Student: The target is a heavy-metal resistance protein from Algoriphagus zhangzhouensis, or possibly one domain of it.

Target: MIKMNAKPLPYLLIVGLLGWVFPAFGQVKELGNERVEELLQIVRLDERELIKKLDVDTDEPLVKVLEFSLKSYDQGITQVESKHQSLINTSLREFDKKLDEIEDDMDFEAVLEQINLLKITLSPLEKEFQEVETQLNSRLQLSLSEKQFKQWKHYFERKKKNKSGRTPMPMAGPTAKSMVL

Starting nanobody: QVQLVESGGGLVQAGDSLRLSCAASGRFFSFFSMGWFRQALGKEREFVAVILWDGDTTYYTDSVKGRFTISRDNAKNTVYLQMNSLKPEDTAVYYCARSIRASGKGLDREKKYNYWGQGTQVTVSS

Computed backbone of the complex, before any changes:
């Protein structure tokens, strides 16, 4: 029968592809997806970093919960991207085209306008990413102490803020909109 | 404010290798093209290499093709210039720069770049 399933079940795999995302292929990293994650402040989390931040590396049951929870979060983000991959690809292609059509190489206001339009176009992904984030927060709220959960929330919010700017300058003066983007 | 900071320059002998790094601050690194330029003493700044946002599309000036490799790491907001088989004529201050352009058209011209680093000195002795 069909080689879609290098295993015995190619036709079930086809149905599975509509509802079942591809860890069997390895994660093909779409470079455009990194742009969407940066735009929408979606972070990929380092479990070792979180374990150290919460000072829980000797609590083996909690470490396993964190590992599972962060893996589930990572897979959830990837699933949203895969579901909307055609929209992502089309929207980024149009964005790049529009940037190249800007006549003045220094027209930062036009660049900002295109970034905002792209955010609007990708708003369906933003809602689904928020659902993935909510699932992570709920799981961690059940597993962490109140103090640890506050530490987690602070850590996560800082990671999201830093996603769009790796080392923001302390700025005294300039118009932030024209310079940050 | 976007800030670009080059590092990795130094004094080396002809035939040696160096790797330059350019750390970028600010938003949307993965949206923009990144280039390297250089300026030898008493000369105008000249194009060396550019890499587009996709990390795969690159262009080089003829004098460095086959010797220099530009690359980028979007997760670290960093662009690299691997310089092999260095020659005394490669001696210059090397600058990192950023452009809003998604295609490579015209990116050999410094006027297409809207942010610049302060530069790192590379000196190649004979």
């Amino acid at each position: 029968m069909i080689k879609m399933n290098a295993k015995p079940l190619p036709y079930l795999l086809i149905v599975g592809l509509l509802g079942w995302v591809f860890p069997a292929f390895g994660q093909v990293k779409e470079l455009g997806n990194e742009r969407v994650e940066e735009l929408l402040q979606i972070v990929r989390l380092d479990e070792r970093e979180l374990i150290k931040k919460l000072d829980v590396d000797t609590d083996e049951p909690l470490v396993k919960v964190l590992e599972f929870s962060l893996k589930s979060y990572d897979q959830g983000i990837t699933q949203v991207e895969s579901k909307h991959q055609s929209l992502i690809n089309t929207s980024l292609r149009e964005f790049d085209k529009k940037l190249d059509e800007i006549e003045d190489d220094m027209d930062f206001e036009a660049v900002l306008e295109q970034i905002n339009l792209l955010k609007i176009t990708l708003s369906p992904l933003e809602k689904e990413f928020q659902e993935v984030e909510t699932q992570l927060n709920s799981r961690l709220q059940l597993s962490l102490s109140e103090k640890q959960f506050k530490q987690w929330k602070h850590y996560f919010e800082r990671k999201k803020k830093n996603k769009s700017g790796r080392t923001p300058m302390p700025m005294a003066g300039p118009t932030a909109k024209s310079m940050v983007l | 404010q976007v800030q670009l900071v080059e590092s990795g320059g130094g004094l080396v002998q002809a035939g040696d290798s160096l790797r330059l790094s350019c750390a970028a601050s600010g938003r949307f690194f993965s949206f923009f093209s990144m280039g390297w330029f250089r300026q030898a003493l008493g000369k105008e700044r000249e194009f060396v290499a550019v890499i587009l946002w996709d990390g795969d599309t690159t262009y080089y000036t003829d004098s460095v093709k086959g010797r220099f490799t530009i690359s980028r790491d979007n997760a670290k907001n960093t662009v690299y210039l691997q310089m092999n088989s260095l020659k005394p004529e490669d001696t210059a201050v090397y600058y990192c720069a950023r452009s809003i352009r998604a295609s490579g058209k015209g990116l050999d011209r410094e006027k297409k770049y809207n942010y610049w680093g302060q530069g790192t000195q590379v000196t190649v002795s004979s």

Where is the site?

Tutor: It spans the target's helical stretches from Leu31 to Leu39 and Phe95 to Leu118, including an acidic loop around Asp105. Both chains are numbered sequentially, without antibody numbering. All structures here, and all gains, losses and ties, are computed rather than measured.

Student: The first step is A102L in CDR3. The binder's Ala102 touches target Asp96, and its backbone hydrogen-bonds to target Asp100. What happens?

Tutor: The variant is predicted to bind more weakly, so the starting design remains the parent, our best so far. No reliable pose emerges; leucine may be too bulky here.

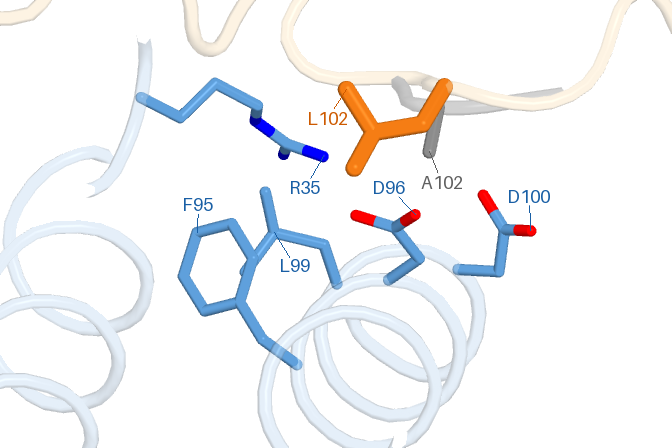
A102L near target Asp96, Leu99 and Asp100, with the old side chain gray, the new one orange and target residues blue. The close-ups each come from a single predicted structure, whose polar contacts are dashed; only those that persist from model to model count as bonds in the text.

Student: What about F31N with I100V? In CDR1, Phe31 lies against target Arg35, Phe95 and Leu118; in CDR3, Ile100 meets target Asp105 and Val111.

Tutor: That pair is predicted to bind far more weakly and is dropped. Its placement is uncertain. Both mutations remove hydrophobic surface, and either could be responsible.

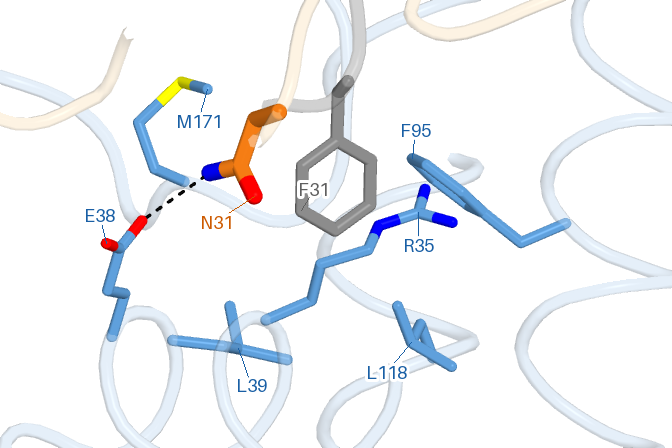
F31N among target Arg35, Phe95 and Leu118.

Student: And S30L with S103A? CDR1's Ser30 hydrogen-bonds to target Glu38 through side chain and backbone, while the backbone of CDR3's Ser103 bonds to target Asp100.

Tutor: Predicted binding is much weaker, so the parent stays. There is no dependable pose, but leucine lacks the hydroxyl that Glu38 accepts a bond from, which may contribute.

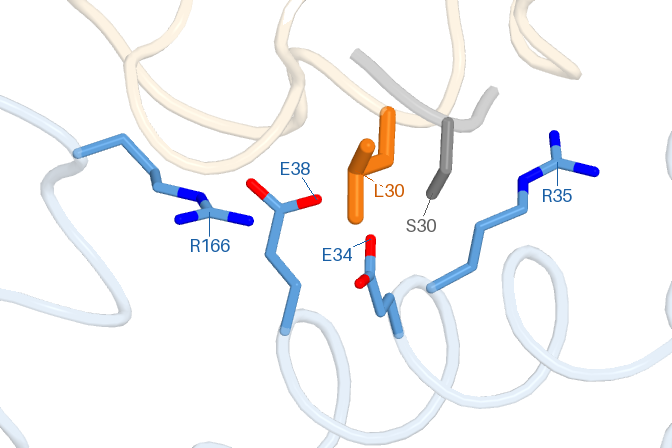
S30L beside target Glu34, Arg35 and Glu38.

Student: How about F32W with T57R? Phe32 in CDR1 rests on target Val111, and Thr57 in CDR2 has no lasting target contact.

Tutor: This design is predicted to bind more tightly and becomes the parent. The pose shifts, Trp32 keeps the Val111 contact, and Arg57 finds no steady partner. The larger ring may cover the hydrophobic surface better, but neither mutation can be credited alone.

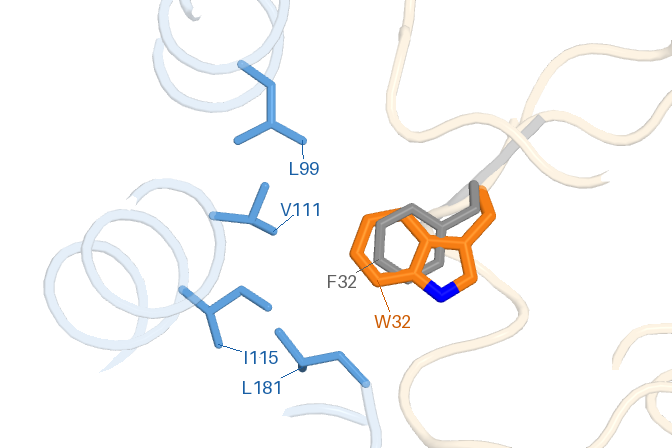
F32W near target Leu99, Val111 and Ile115.

Student: Next come F31L and R98I. Phe31 sits against target Arg35, Phe95 and Leu118, and CDR3's Arg98 hydrogen-bonds to the backbone of target Leu181.

Tutor: Together they are predicted to bind far more weakly, and neither is kept. No clear pose forms. Leucine may not replace the ring's broad face, or losing the arginine may be the problem.

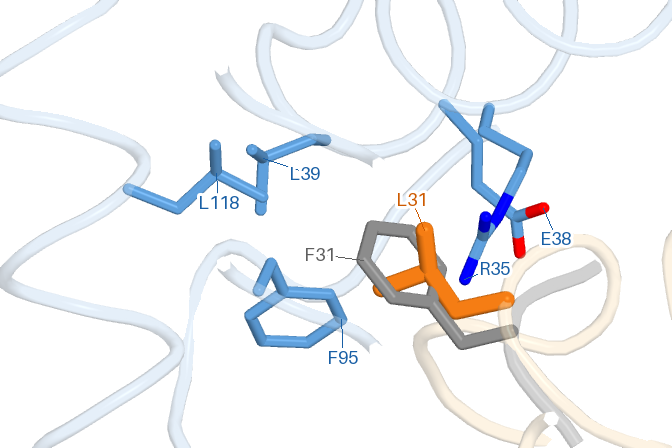
F31L near target Arg35, Leu39, Phe95 and Leu118.

Student: What does R101H do? Arg101 in CDR3 hydrogen-bonds to the target backbone at Leu99, Asp100 and Ile102, and forms a salt bridge with target Asp105.

Tutor: Predicted binding is about the same, so the parent keeps arginine. His101 retains the Leu99 bond and leans on Asp100, while binder Ile100 gains contact with target Ile102. The salt bridge disappears, which suggests it is dispensable.

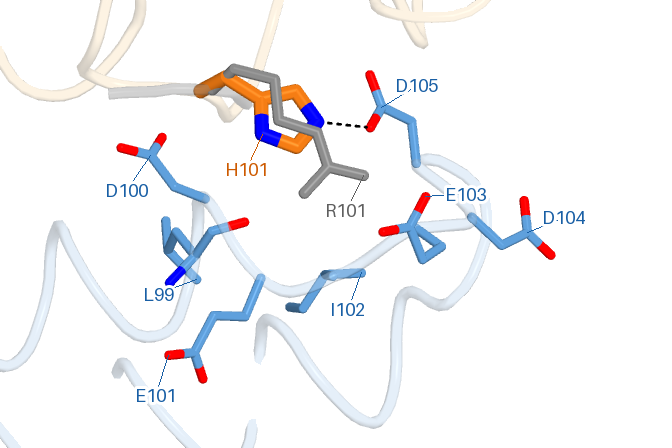
R101H beside target Leu99, Asp100, Ile102 and Asp105.

Student: And A102P, at the CDR3 alanine that touches target Asp96 and bonds through its backbone to target Asp100?

Tutor: It is predicted to bind more tightly and is carried forward. Pro102 nestles against target Asp96, Leu99 and Asp100. Proline cannot donate the backbone hydrogen bond, but its compact ring may fit where leucine's longer side chain does not, and may stiffen the loop.

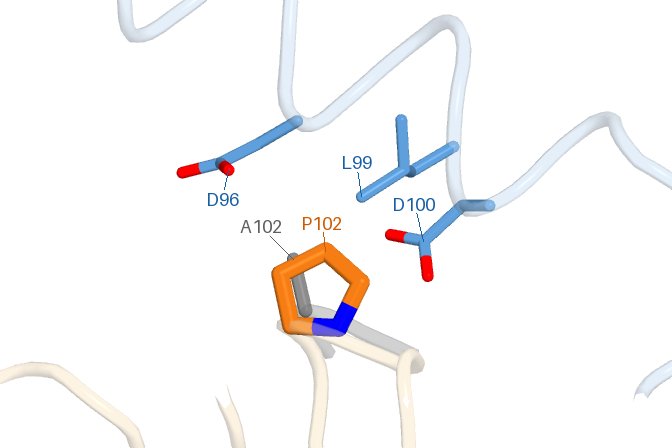
A102P against target Asp96, Leu99 and Asp100.

Student: What of F28D with W53K? CDR1's Phe28 contacts target Leu39, Ile115 and Leu181, with a backbone bond to target Glu38. CDR2's Trp53 covers target Leu31, Gly32 and Arg35.

Tutor: The prediction is much weaker binding, and both are discarded. The pose is unresolved. Charges probably suit these surfaces poorly: aspartate would face hydrophobic residues and Glu38, and lysine would approach Arg35.

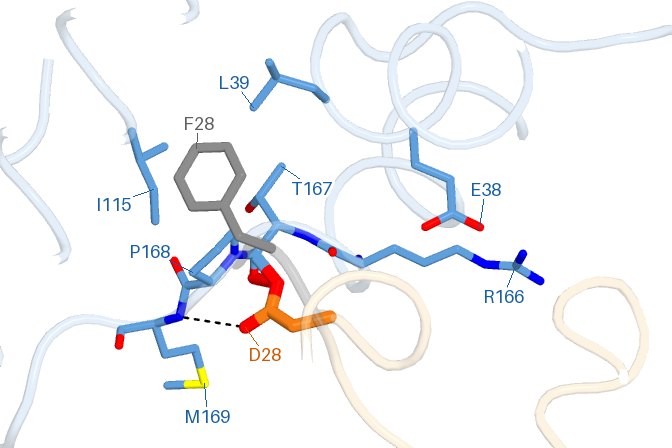
F28D near target Glu38, Leu39 and Ile115.

Student: Then R27S with F28N? In CDR1, Arg27 hydrogen-bonds to the backbone of target Ser164, and Phe28 has those same contacts.

Tutor: This variant is predicted to bind far more weakly, leaving the parent unchanged. The pose moves: Ser27 only grazes the target, and Asn28 bonds to target Ser164 and Arg166. Those polar contacts apparently cannot replace the Glu38 bond and hydrophobic packing.

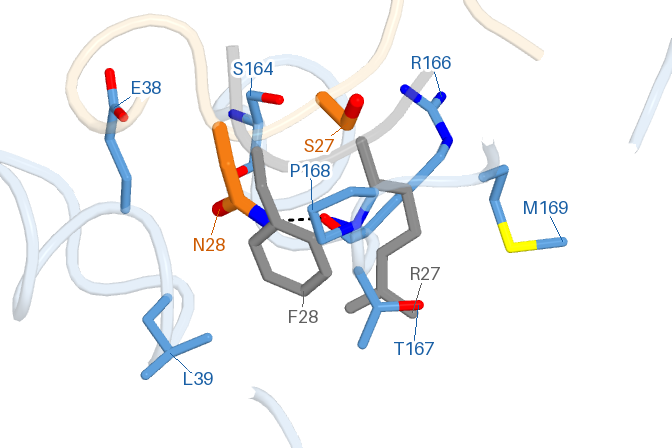
R27S and F28N near target Glu38, Leu39, Ser164 and Arg166.

Student: How do S30Y and F31T fare? Ser30 bonds to target Glu38, and Phe31 meets target Arg35, Phe95 and Leu118.

Tutor: They are predicted to bind much more weakly and are set aside. Without a trustworthy pose, we can only suspect that tyrosine crowds Glu38 or that threonine leaves hydrophobic surface uncovered.

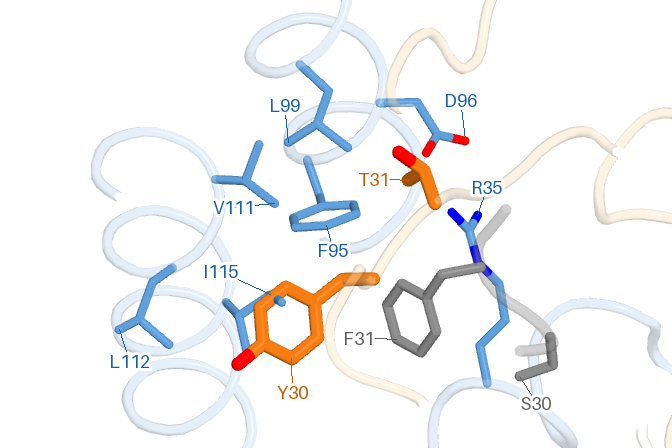
S30Y and F31T laid onto the parent's pose, near target Arg35, Phe95 and Ile115.

Student: And R27M with F28L? Arg27 bonds to target Ser164; Phe28 touches target Leu39, Ile115 and Leu181 and bonds through its backbone to target Glu38.

Tutor: The pair is predicted to bind more tightly, making it the new parent. Leu28 preserves the backbone bond and packs against Glu38, Leu39 and Ile115, while Met27 just brushes Glu38. Binder Phe31 also reaches Leu39. Leucine plausibly supplies enough hydrophobic surface, though either mutation could drive the gain.

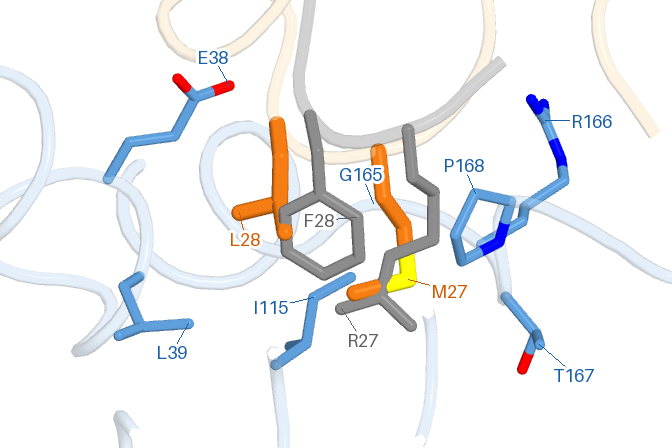
R27M and F28L near target Glu38, Leu39 and Ile115.

Student: What about N114Q? Asn114 in CDR3 bonds to the backbone of target Asp105 and touches target Met106 and Phe108.

Tutor: Binding is predicted to be essentially unchanged, so asparagine stays. Gln114 keeps the bond and the Phe108 contact but loses Met106. Either amide seems able to serve.

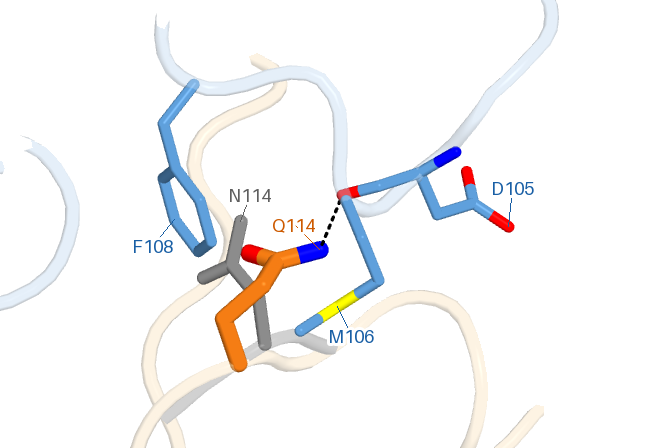
N114Q beside target Asp105, Met106 and Phe108.

Student: And G26R with R101D? CDR1's Gly26 skims target Arg166, while Arg101 bonds to the target backbone around Asp100 and pairs with target Asp105.

Tutor: This combination is predicted to bind far more weakly and is not retained. No convincing pose appears. Unlike the tolerated histidine, aspartate brings negative charge to an acidic loop, and Arg26 might also repel Arg166.

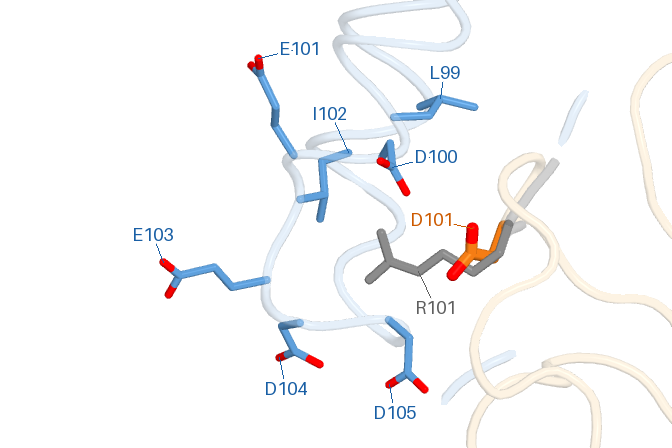
R101D near target Asp100, Glu103, Asp104 and Asp105.

Student: Suppose M27R and P102A restore the original residues. Met27 brushes target Glu38, and Pro102 contacts target Asp96, Leu99 and Asp100.

Tutor: The result is predicted to bind more weakly, so the parent stands. Arg27 lies near the like charge of target Lys119. Ala102 regains its backbone bond but loses the Leu99 contact. Either change could account for the decline.

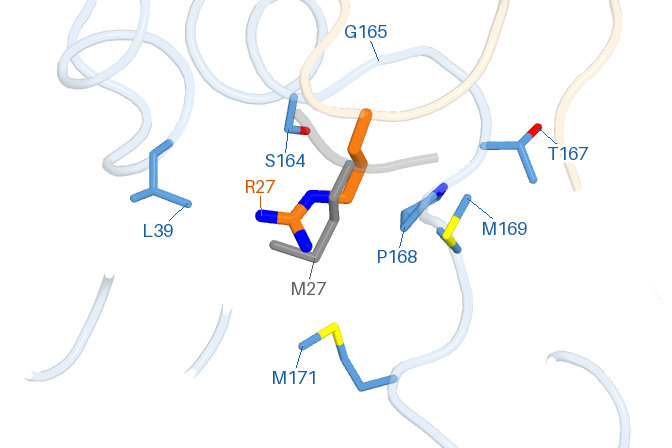
M27R near target Leu39, Ser164 and Pro168.

Student: What if P102A, at that same proline, comes with L28F? Leu28 packs against target Glu38, Leu39 and Ile115.

Tutor: Predicted binding is weaker, and neither reversal is kept. Phe28 has the same partners as leucine, while Ala102 again loses Leu99. That fits the earlier benefit of proline, without excluding an effect at position 28.

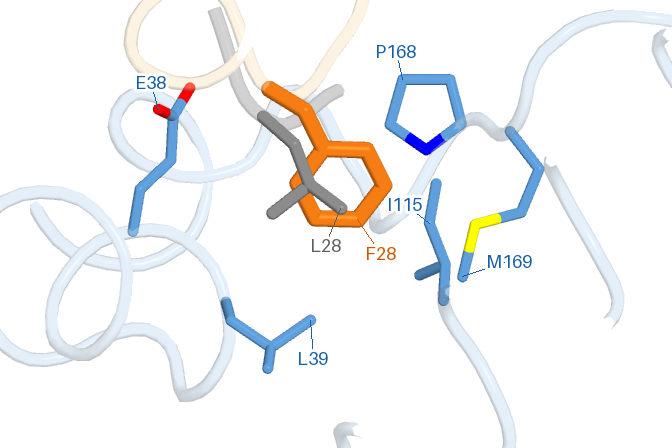
L28F beside target Glu38, Leu39 and Ile115.

Student: How about S30I with Y113S? Ser30 bonds to target Glu38, and CDR3's Tyr113 hardly reaches target Met106.

Tutor: This design is predicted to bind much more weakly and is dropped. Ile30 presses on target Glu34, Arg35 and Glu38 without serine's hydrogen bonds. The pose shifts, and binder Leu28 loses its Glu38 bond and Ile115 contact. Isoleucine may dislodge CDR1, although Y113S could contribute.

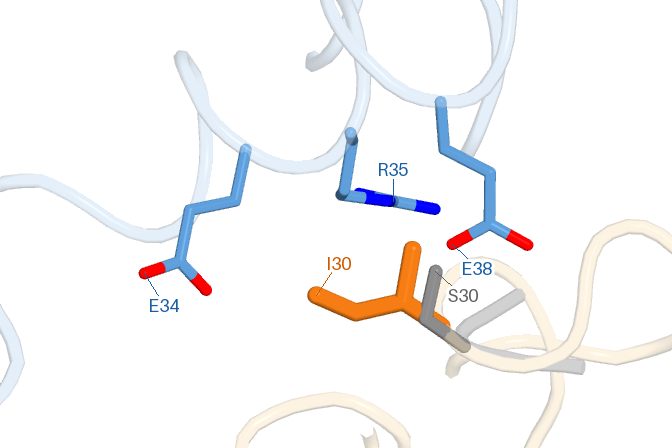
S30I beside target Glu34, Arg35 and Glu38.

Student: And S30T with F31P? Ser30 bonds to target Glu38; Phe31 now contacts target Arg35, Leu39, Phe95 and Leu118.

Tutor: They are predicted to bind far more weakly, so the parent remains. The pose cannot be pinned down. Threonine keeps a hydroxyl but adds a branch, while proline removes the aromatic ring and may distort the loop.

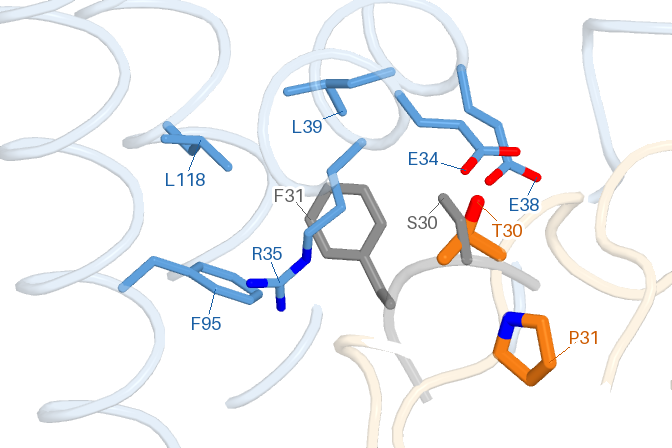
S30T and F31P laid onto the parent's pose, near target Glu38, Leu39, Phe95 and Leu118.

Student: Which design comes out best overall?

Tutor: The one carrying R27M, F28L, F32W, T57R and A102P. It is predicted to bind far more tightly than the start, with a confidently modelled interface.

Final nanobody: QVQLVESGGGLVQAGDSLRLSCAASGMLFSFWSMGWFRQALGKEREFVAVILWDGDRTYYTDSVKGRFTISRDNAKNTVYLQMNSLKPEDTAVYYCARSIRPSGKGLDREKKYNYWGQGTQVTVSS

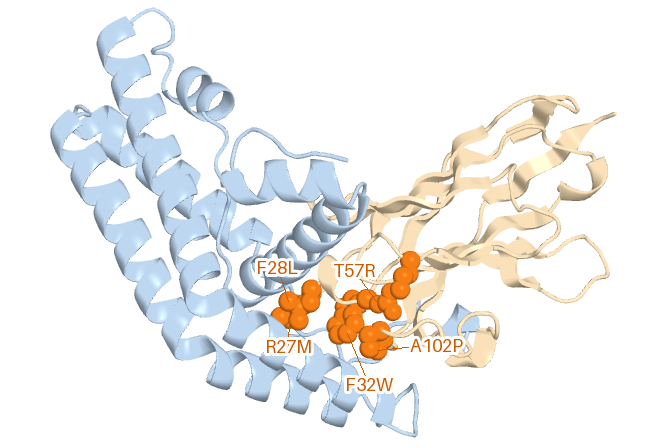
The final complex, with the target pale blue, the binder pale orange and side chains that differ from the start as orange spheres.

Student: So what does this target want from a binder?

Tutor: The predictions favor a hydrophobic CDR1: Leu28, Phe31 and Trp32 covering target Leu39, Phe95, Val111, Ile115 and Leu118, with binder Trp53 over target Leu31 and Arg35. Target Glu38 takes hydrogen bonds from the binder's backbone at positions 28 to 30 and from the small Ser30 side chain.

In CDR3, they favor compact proline at 102, arginine or histidine at 101 beside the acidic loop, and an amide at 114. Binder Ile100 and Tyr115 add packing against target Val111 and Phe108, respectively.

They disfavor leucine at 102. Polar residues at 28, larger ones at 30, replacing Phe31, lysine at 53 and aspartate at 101 also look worth avoiding, though each of those appears only alongside another mutation.